How does a binder hold on to a surface where oily leucines and prolines lie beside charged side chains and exposed backbone? Burying the first kind is favorable, but burying the others strips away water that must be compensated. A patch of helices and loops on methylated-DNA--[protein]-cysteine S-methyltransferase from Actinomycetaceae poses this problem to a nanobody (VHH).

Target sequence: MLTWTTTSSPLGELMLMATEKGIVRVAFEREGFGAVRERVARALGAGLVEDARPFAEAESQLDGYWSAGRRAFDLPLDWSLTSGFHGEVERLLPSIPYGETLTYSRLAALAGRPKAHRAAASACARNPLPIIVPCHRVTRRDGGLGGYLGGIDAKRFLLDLEKAATR

Starting nanobody: EVQLVESGGGLVQPGGSLRLSCAASGFTISDYIMAWYRQAPGKGRELVAGILDDGILVYADSVKGRFTISRDNAKNTLYLQMNSLRPEDTAVYYCAAHNYRYSGSSAESHWGQGTLVTVSS

This is the structural model for those sequences.
Amino acid sequence: MLTWTTTSSPLGELMLMATEKGIVRVAFEREGFGAVRERVARALGAGLVEDARPFAEAESQLDGYWSAGRRAFDLPLDWSLTSGFHGEVERLLPSIPYGETLTYSRLAALAGRPKAHRAAASACARNPLPIIVPCHRVTRRDGGLGGYLGGIDAKRFLLDLEKAATR
Amino acid sequence: EVQLVESGGGLVQPGGSLRLSCAASGFTISDYIMAWYRQAPGKGRELVAGILDDGILVYADSVKGRFTISRDNAKNTLYLQMNSLRPEDTAVYYCAAHNYRYSGSSAESHWGQGTLVTVSS
């Protein structure tokens, strides 16, 4: 069973999806929530139920994050939508400290494949759990932000929020 | 000529402490990303902690607050202080050095042979 809800944020509406194991997907409105729901349901072979109740703790932690009172998430996560090297990279992202960034090359090196910076970038771009799993903390070597599933303005917002909180 | 040699593993009770060392030769550790990884039986290798070449420290969530990575550049040695050890920390611990200064063609990794840590009563 795949539950979902939408929640408000400074970035607009977000959609949260969960299995019994935990949060499995976070989506930005620009991704098209209906299309995202159908893809995740198909990938997991699961029925969809709209229910906000399983998300109360996640919403509380997101509120704390927006107010800069929370710097890390402590939520059960379901990693079923990712595997292989992409999954390995995505599992490393929480290791990047709040308010800090790494380049894609350094992330690839930490993943044990220092030559795989493009694959590391792809893993970040395909992260099913943005915000909670902080792919926004990875940038290009030249200082450019790179791509982001929620768009470049969302990535800039998250980085600015974290930077202001650590001054 | 490049070598990473881990030491300091052993058997320890839950709640105990160990300090791992990784002595490097053939290169200067301050020029590399230095990191500790671990692999439990039947599991994949995972990052434990890293020091980037600009000094940024990274830790896996499972060890944050309990483990401390550090280095001594004069001794060319990387350390991992492991406190409040739990049975789930049982694994072979590996030291690694990653060079990516010139990206792509110059990128390389060096790995140690590993040191076993067993946390058991």
């Amino acid at each position: 069973m795949l539950t979902w809800t939408t929640t408000s944020s400074p970035l607009g509406e977000l959609m949260l999806m969960a299995t019994e194991k935990g949060i499995v997907r976070v989506a930005f409105e620009r991704e098209g929530f209906g299309a995202v729901r159908e893809r995740v349901a198909r990938a997991l072979g699961a029925g969809l139920v709209e229910d906000a109740r399983p998300f109360a703790e996640a919403e509380s932690q997101l509120d704390g994050y927006w107010s800069a009172g929370r710097r890390a998430f402590d939520l059960p996560l379901d990693w079923s939508l990712t595997s292989g090297f992409h999954g390995e990279v995505e599992r490393l992202l929480p290791s990047i400290p709040y308010g800090e960034t790494l380049t894609y090359s350094r992330l690839a090196a930490l993943a044990g494949r220092p030559k795989a910076h493009r694959a590391a970038a792809s893993a970040c771009a395909r992260n099913p759990l943005p915000i909670i799993v902080p792919c926004h903390r990875v940038t290009r070597r030249d200082g450019g932000l790179g791509g982001y599933l929620g768009g470049i303005d969302a990535k800039r917002f998250l980085l600015d929020l974290e930077k202001a909180a650590t001054r | 000529e490049v070598q990473l040699v881990e030491s300091g593993g052993g058997l320890v009770q839950p709640g105990g402490s160990l300090r791992l060392s990784c002595a490097a030769s053939g290169f200067t550790i301050s020029d590399y990303i230095m990191a500790w990884y671990r692999q439990a039986p039947g599991k994949g290798r995972e990052l434990v902690a890293g020091i980037l070449d600009d000094g940024i420290l990274v830790y896996a969530d499972s060890v944050k607050g309990r483990f401390t990575i550090s280095r001594d550049n004069a001794k060319n040695t990387l350390y991992l202080q492991m406190n409040s050890l739990r049975p789930e920390d049982t694994a072979v611990y590996y030291c690694a050095a990653h060079n990516y200064r010139y990206s792509g063609s110059s990128a390389e990794s060096h790995w140690g042979q590993g040191t076993l840590v067993t946390v058991s009563s």

Every structure and every effect on binding here is computed, not measured. Numbering is sequential along each chain and follows no antibody scheme. Each round tests a mutation on the parent, the best design up to that point.

Q: What does H98W, a larger ring in CDR3, do?

A: Predicted binding is about unchanged, and the parent stays. Both residues rest against target A109 and hydrogen-bond to its backbone, while tryptophan also reaches target G112 and P114. Losses elsewhere may offset this: binder I33 and L52 leave target L110, and binder Y100 loses its hydrogen bond to target R106.

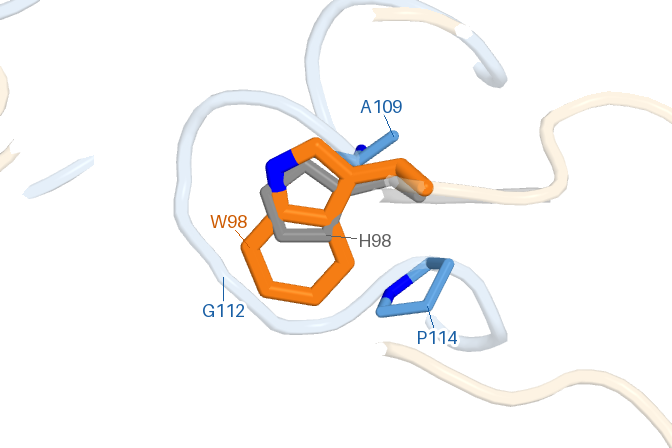
H98W beside target A109, G112 and P114, with the old side chain gray, the new one orange and target residues blue. Each close-up shows one of several predicted models, with close polar atoms joined by dashes; the discussion ignores those that don't recur across predictions.

Q: What if Y100M replaces a CDR3 ring with a flexible chain?

A: This is a better predicted binder and becomes the parent. Tyrosine lies against target R106 and hydrogen-bonds to it, whereas methionine settles on target S105 and A109. Binder S109 also gains contact with target P114. A pliable chain may fit better over those two small helix residues.

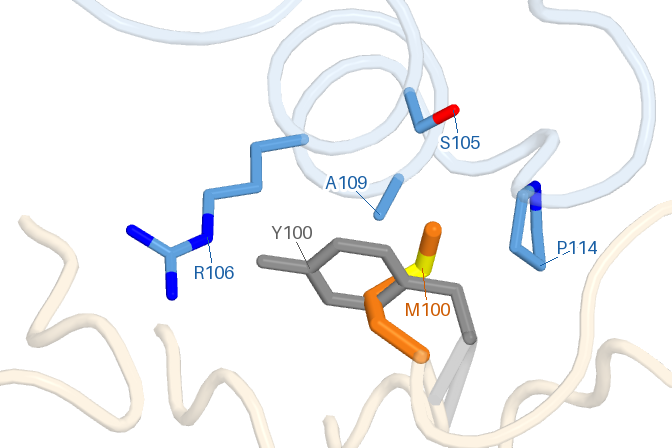
Y100M with target S105, R106, A109 and P114.

Q: Does I56L, which moves a branch point in CDR2, matter?

A: It brings a large predicted gain and is carried forward. Isoleucine only grazes target P97, E100, T101 and L102, while leucine sits firmly against P97 and E100. Branching farther from the backbone probably puts the same nonpolar volume where this loop can meet it.

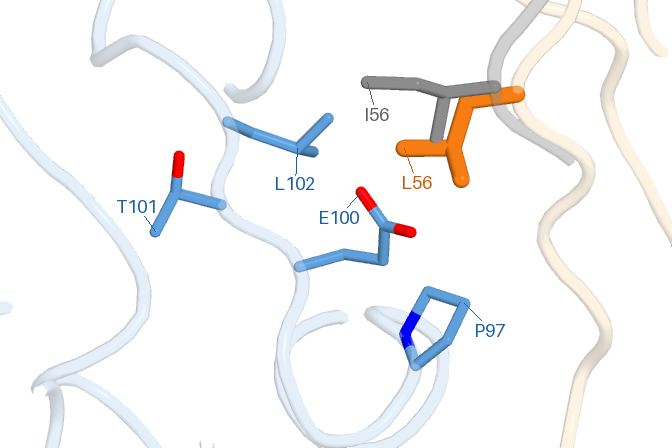
I56L with target P97, E100, T101 and L102.

Q: How does S109R, a long cation in CDR3, fare?

A: It is predicted to bind far more weakly and is dropped. Serine brushes target G112 and P114, and arginine leans on G112. Binder Y59 gains a backbone hydrogen bond to target S95, but binder V58 loses target L110, suggesting that the added bulk shifts the interface.

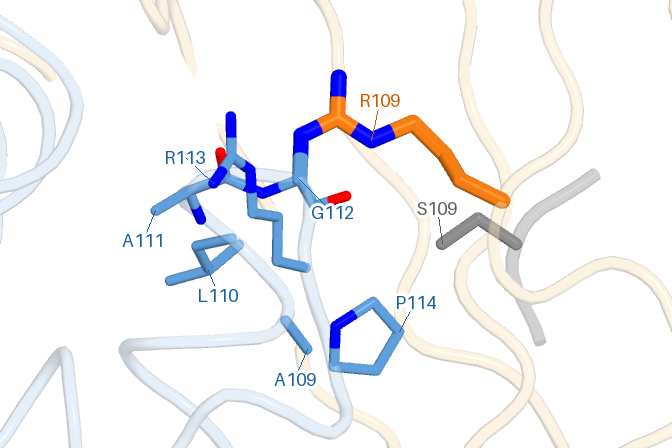
S109R beside the target stretch from A109 to P114.

Q: What comes of an aromatic ring in CDR2, through L52F?

A: The prediction is essentially level, so leucine stays. Either side chain contacts target L102, R106 and L110. Binder L47 also picks up target L110, to no evident benefit.

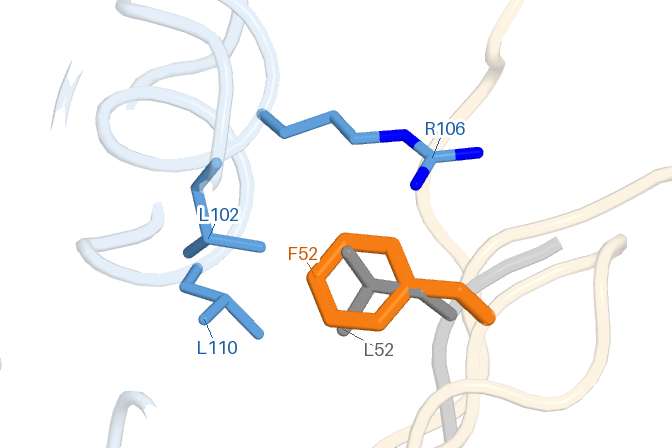
L52F with target L102, R106 and L110.

Q: And if V58E puts a charge into CDR2?

A: The result is a large predicted loss. Valine nestles against target S95 and L110, but the variant cannot be placed reliably, so its contacts are unknown. A carboxylate is plausibly costly to bury beside leucine.

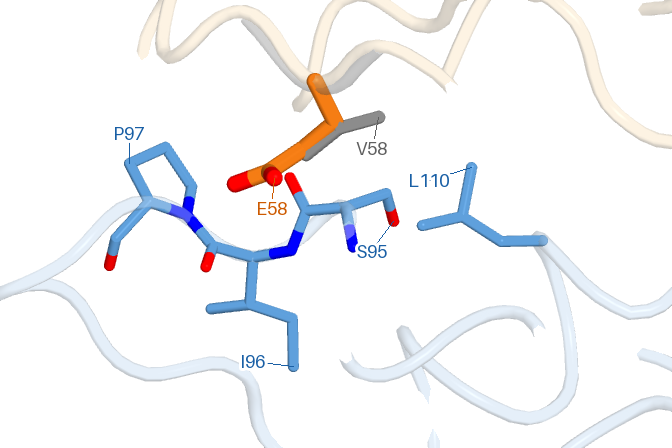
V58E overlaid on the parent's pose, with target S95, I96, P97 and L110.

Q: What happens when L56A shortens this CDR2 side chain?

A: It is predicted to diminish binding greatly. Alanine gives up target P97 and E100 and finds no lasting partner, presumably for lack of reach. Other contacts rearrange: binder D54 and M100 meet target R106 as binder L52 leaves it, and binder V58 loses target L110.

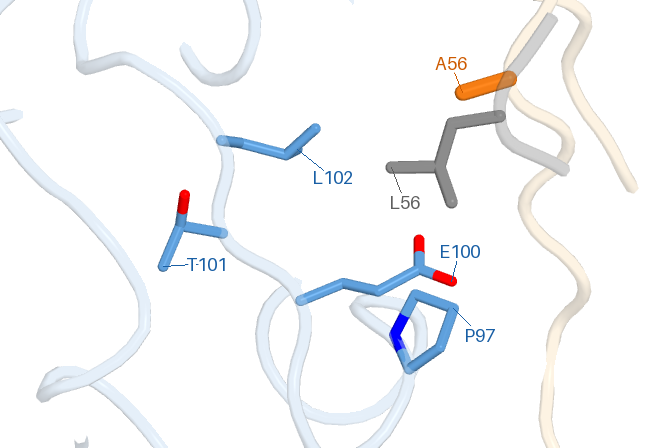
L56A with target P97, E100, T101 and L102.

Q: What follows when D53Y trades a CDR2 acid for a ring?

A: The variant is a far poorer predicted binder. Aspartate forms a salt bridge with target R106, which neutral tyrosine cannot reproduce. No dependable model of the complex emerges, so blaming the lost charge is an inference.

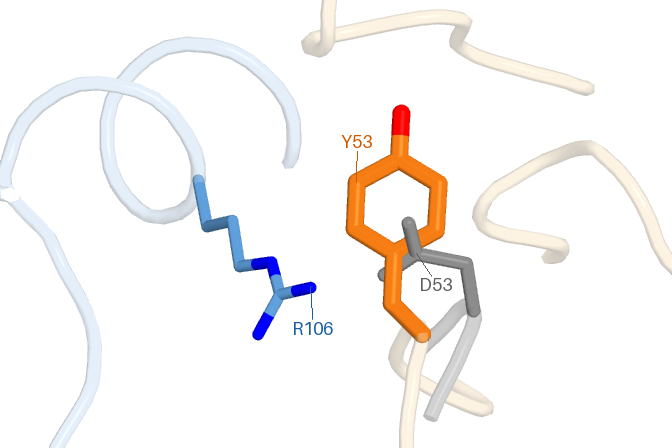
D53Y overlaid on the parent's pose, with target R106.

Q: How about E108F, an acid traded for a ring in CDR3?

A: It is predicted to boost binding and joins Y100M/I56L in the parent. Glutamate and phenylalanine both merely skim target P114, so the contacts do not explain the gain.

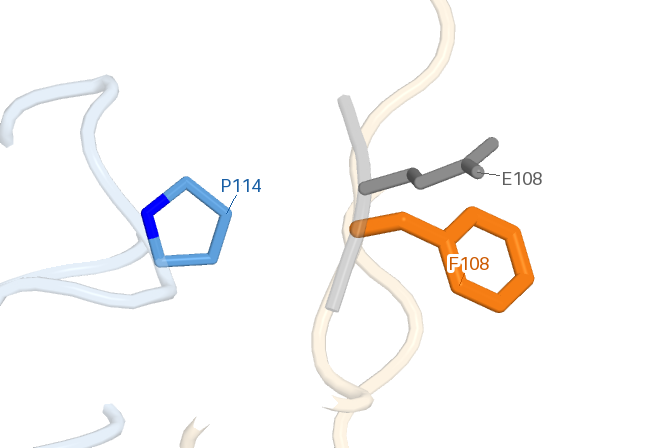
E108F with target P114.

Q: What does a small polar residue in CDR2 do, with D53S?

A: It gives a large predicted loss. Serine cannot keep the salt bridge to target R106, and the variant's placement is uncertain. Since small and large replacements both fare badly, charge seems a likelier cause than size.

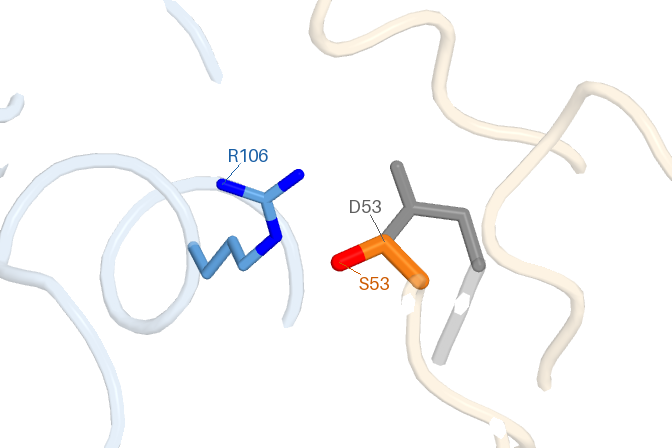
D53S overlaid on the parent's pose, with target R106.

Q: Suppose F108W enlarges the new CDR3 ring?

A: The design is predicted to bind much more weakly, and phenylalanine stays. Either ring makes only glancing contact with target P114, which leaves the difference unexplained.

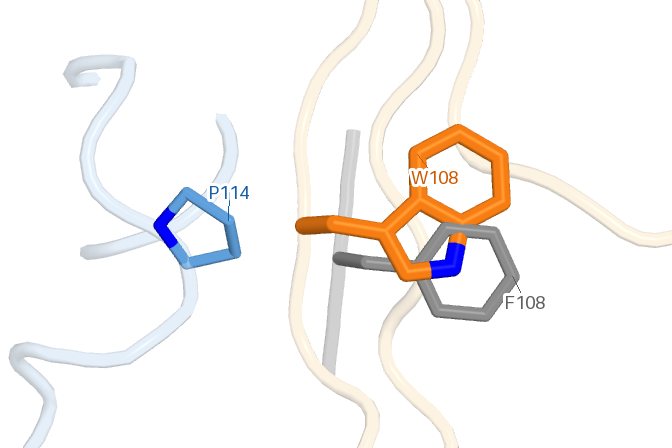
F108W with target P114.

Q: What does extra nonpolar bulk in CDR2 bring, through L56F?

A: It brings a steep predicted loss. Phenylalanine keeps target P97 and E100 and adds L102, while binder L52 loses that same leucine. New contacts also appear at target P94, G112 and K115. The ring may crowd its neighbor out, so touching more of the target need not mean a better fit.

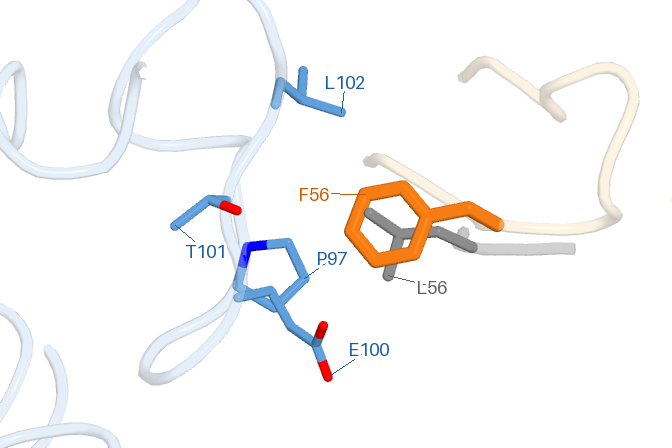
L56F with target P97, E100, T101 and L102.

Q: How does L52F in CDR2 behave now that the parent carries E108F?

A: This time it is a poorer predicted binder. Leucine here contacts target L102 and R106. Phenylalanine keeps both and adds target L110, as does binder L47. These contacts do not account for the loss, but a mutation's effect evidently can vary with its parent.

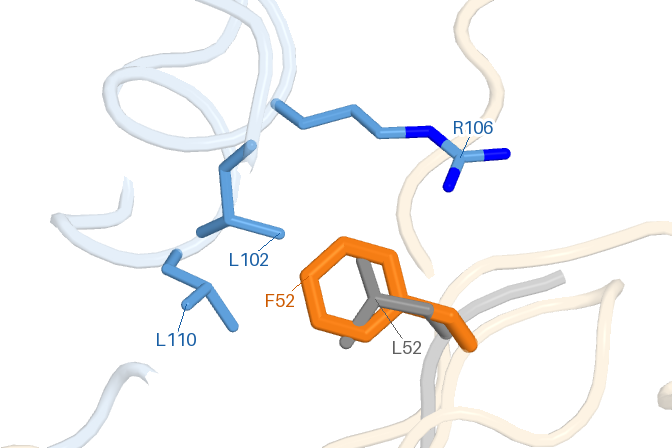
L52F with target L102, R106 and L110.

Q: What if S109G removes a CDR3 side chain altogether?

A: It is predicted to diminish binding. Serine and glycine alike scarcely reach target P114, so the contacts offer no reason. Glycine might make the loop too mobile.

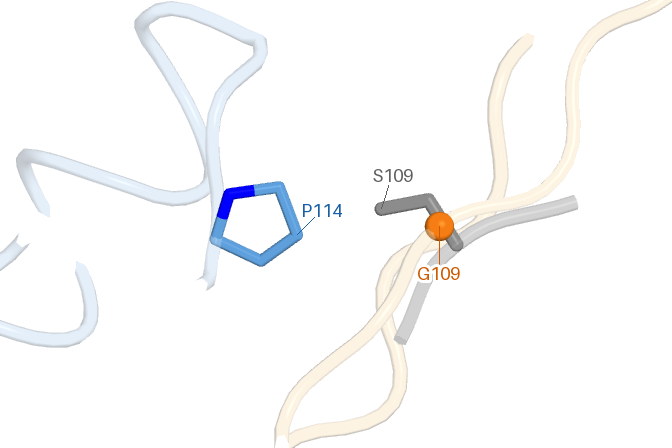
S109G with target P114.

Q: What is the effect of V58T, a hydroxyl for a methyl in CDR2?

A: The variant is predicted to bind more weakly. Threonine keeps valine's contact with target S95 but loses L110. Together with V58E, this suggests that the spot prefers a nonpolar group.

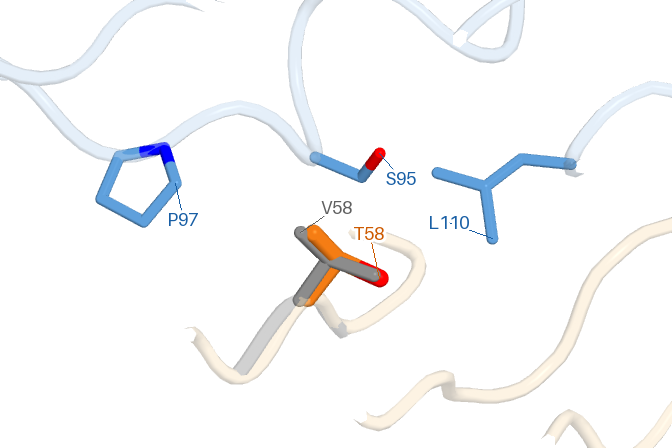
V58T with target S95, P97 and L110.

Q: And L56Y, a ring bearing a hydroxyl in CDR2?

A: It is a much poorer predicted binder. Tyrosine hydrogen-bonds to target E100 and lies against E100 and L102, but gives up leucine's contact with P97. Binder L52 again loses target L102, consistent with a ring being too bulky here.

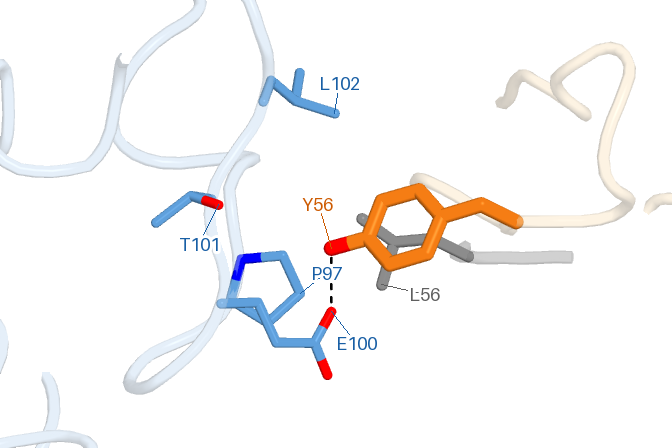
L56Y with target P97, E100, T101 and L102.

The best design overall is I56L/Y100M/E108F, a far better predicted binder than the start, with a confidently modelled interface.

Final nanobody: EVQLVESGGGLVQPGGSLRLSCAASGFTISDYIMAWYRQAPGKGRELVAGILDDGLLVYADSVKGRFTISRDNAKNTLYLQMNSLRPEDTAVYYCAAHNMRYSGSSAFSHWGQGTLVTVSS

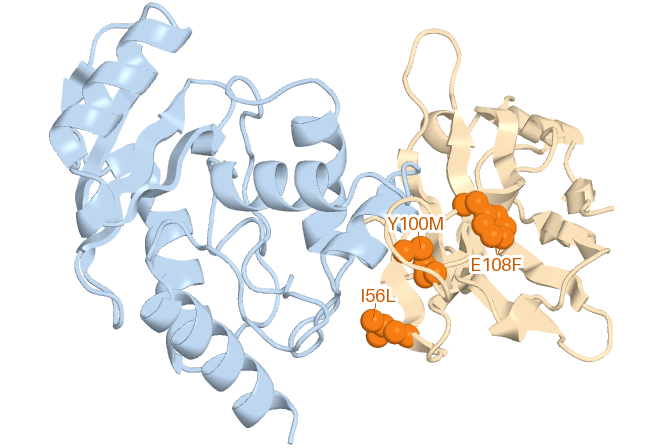
The final complex, with the target pale blue, the binder pale orange and side chains that differ from the start as orange spheres.

So what does this target want? In CDR2, the predictions favor aspartate at 53 facing target R106, alongside closely fitted aliphatic residues: leucine at 52 on target L102 and R106, leucine at 56 on target P97 and E100, and valine at 58 on target S95 and L110.

In CDR3, they favor methionine at 100 over target S105 and A109, with histidine at 98 sufficient to hydrogen-bond to the target backbone. Binder F108 and S109 are preferred for reasons the contacts leave open. Binder I33, Y37, L47, K64 and A107 complete the modelled interface but are untested.

The predictions argue against removing the charge at binder position 53, adding polarity at 58, shrinking 56 or making it aromatic, and placing phenylalanine at 52, tryptophan at 108, or arginine or glycine at 109.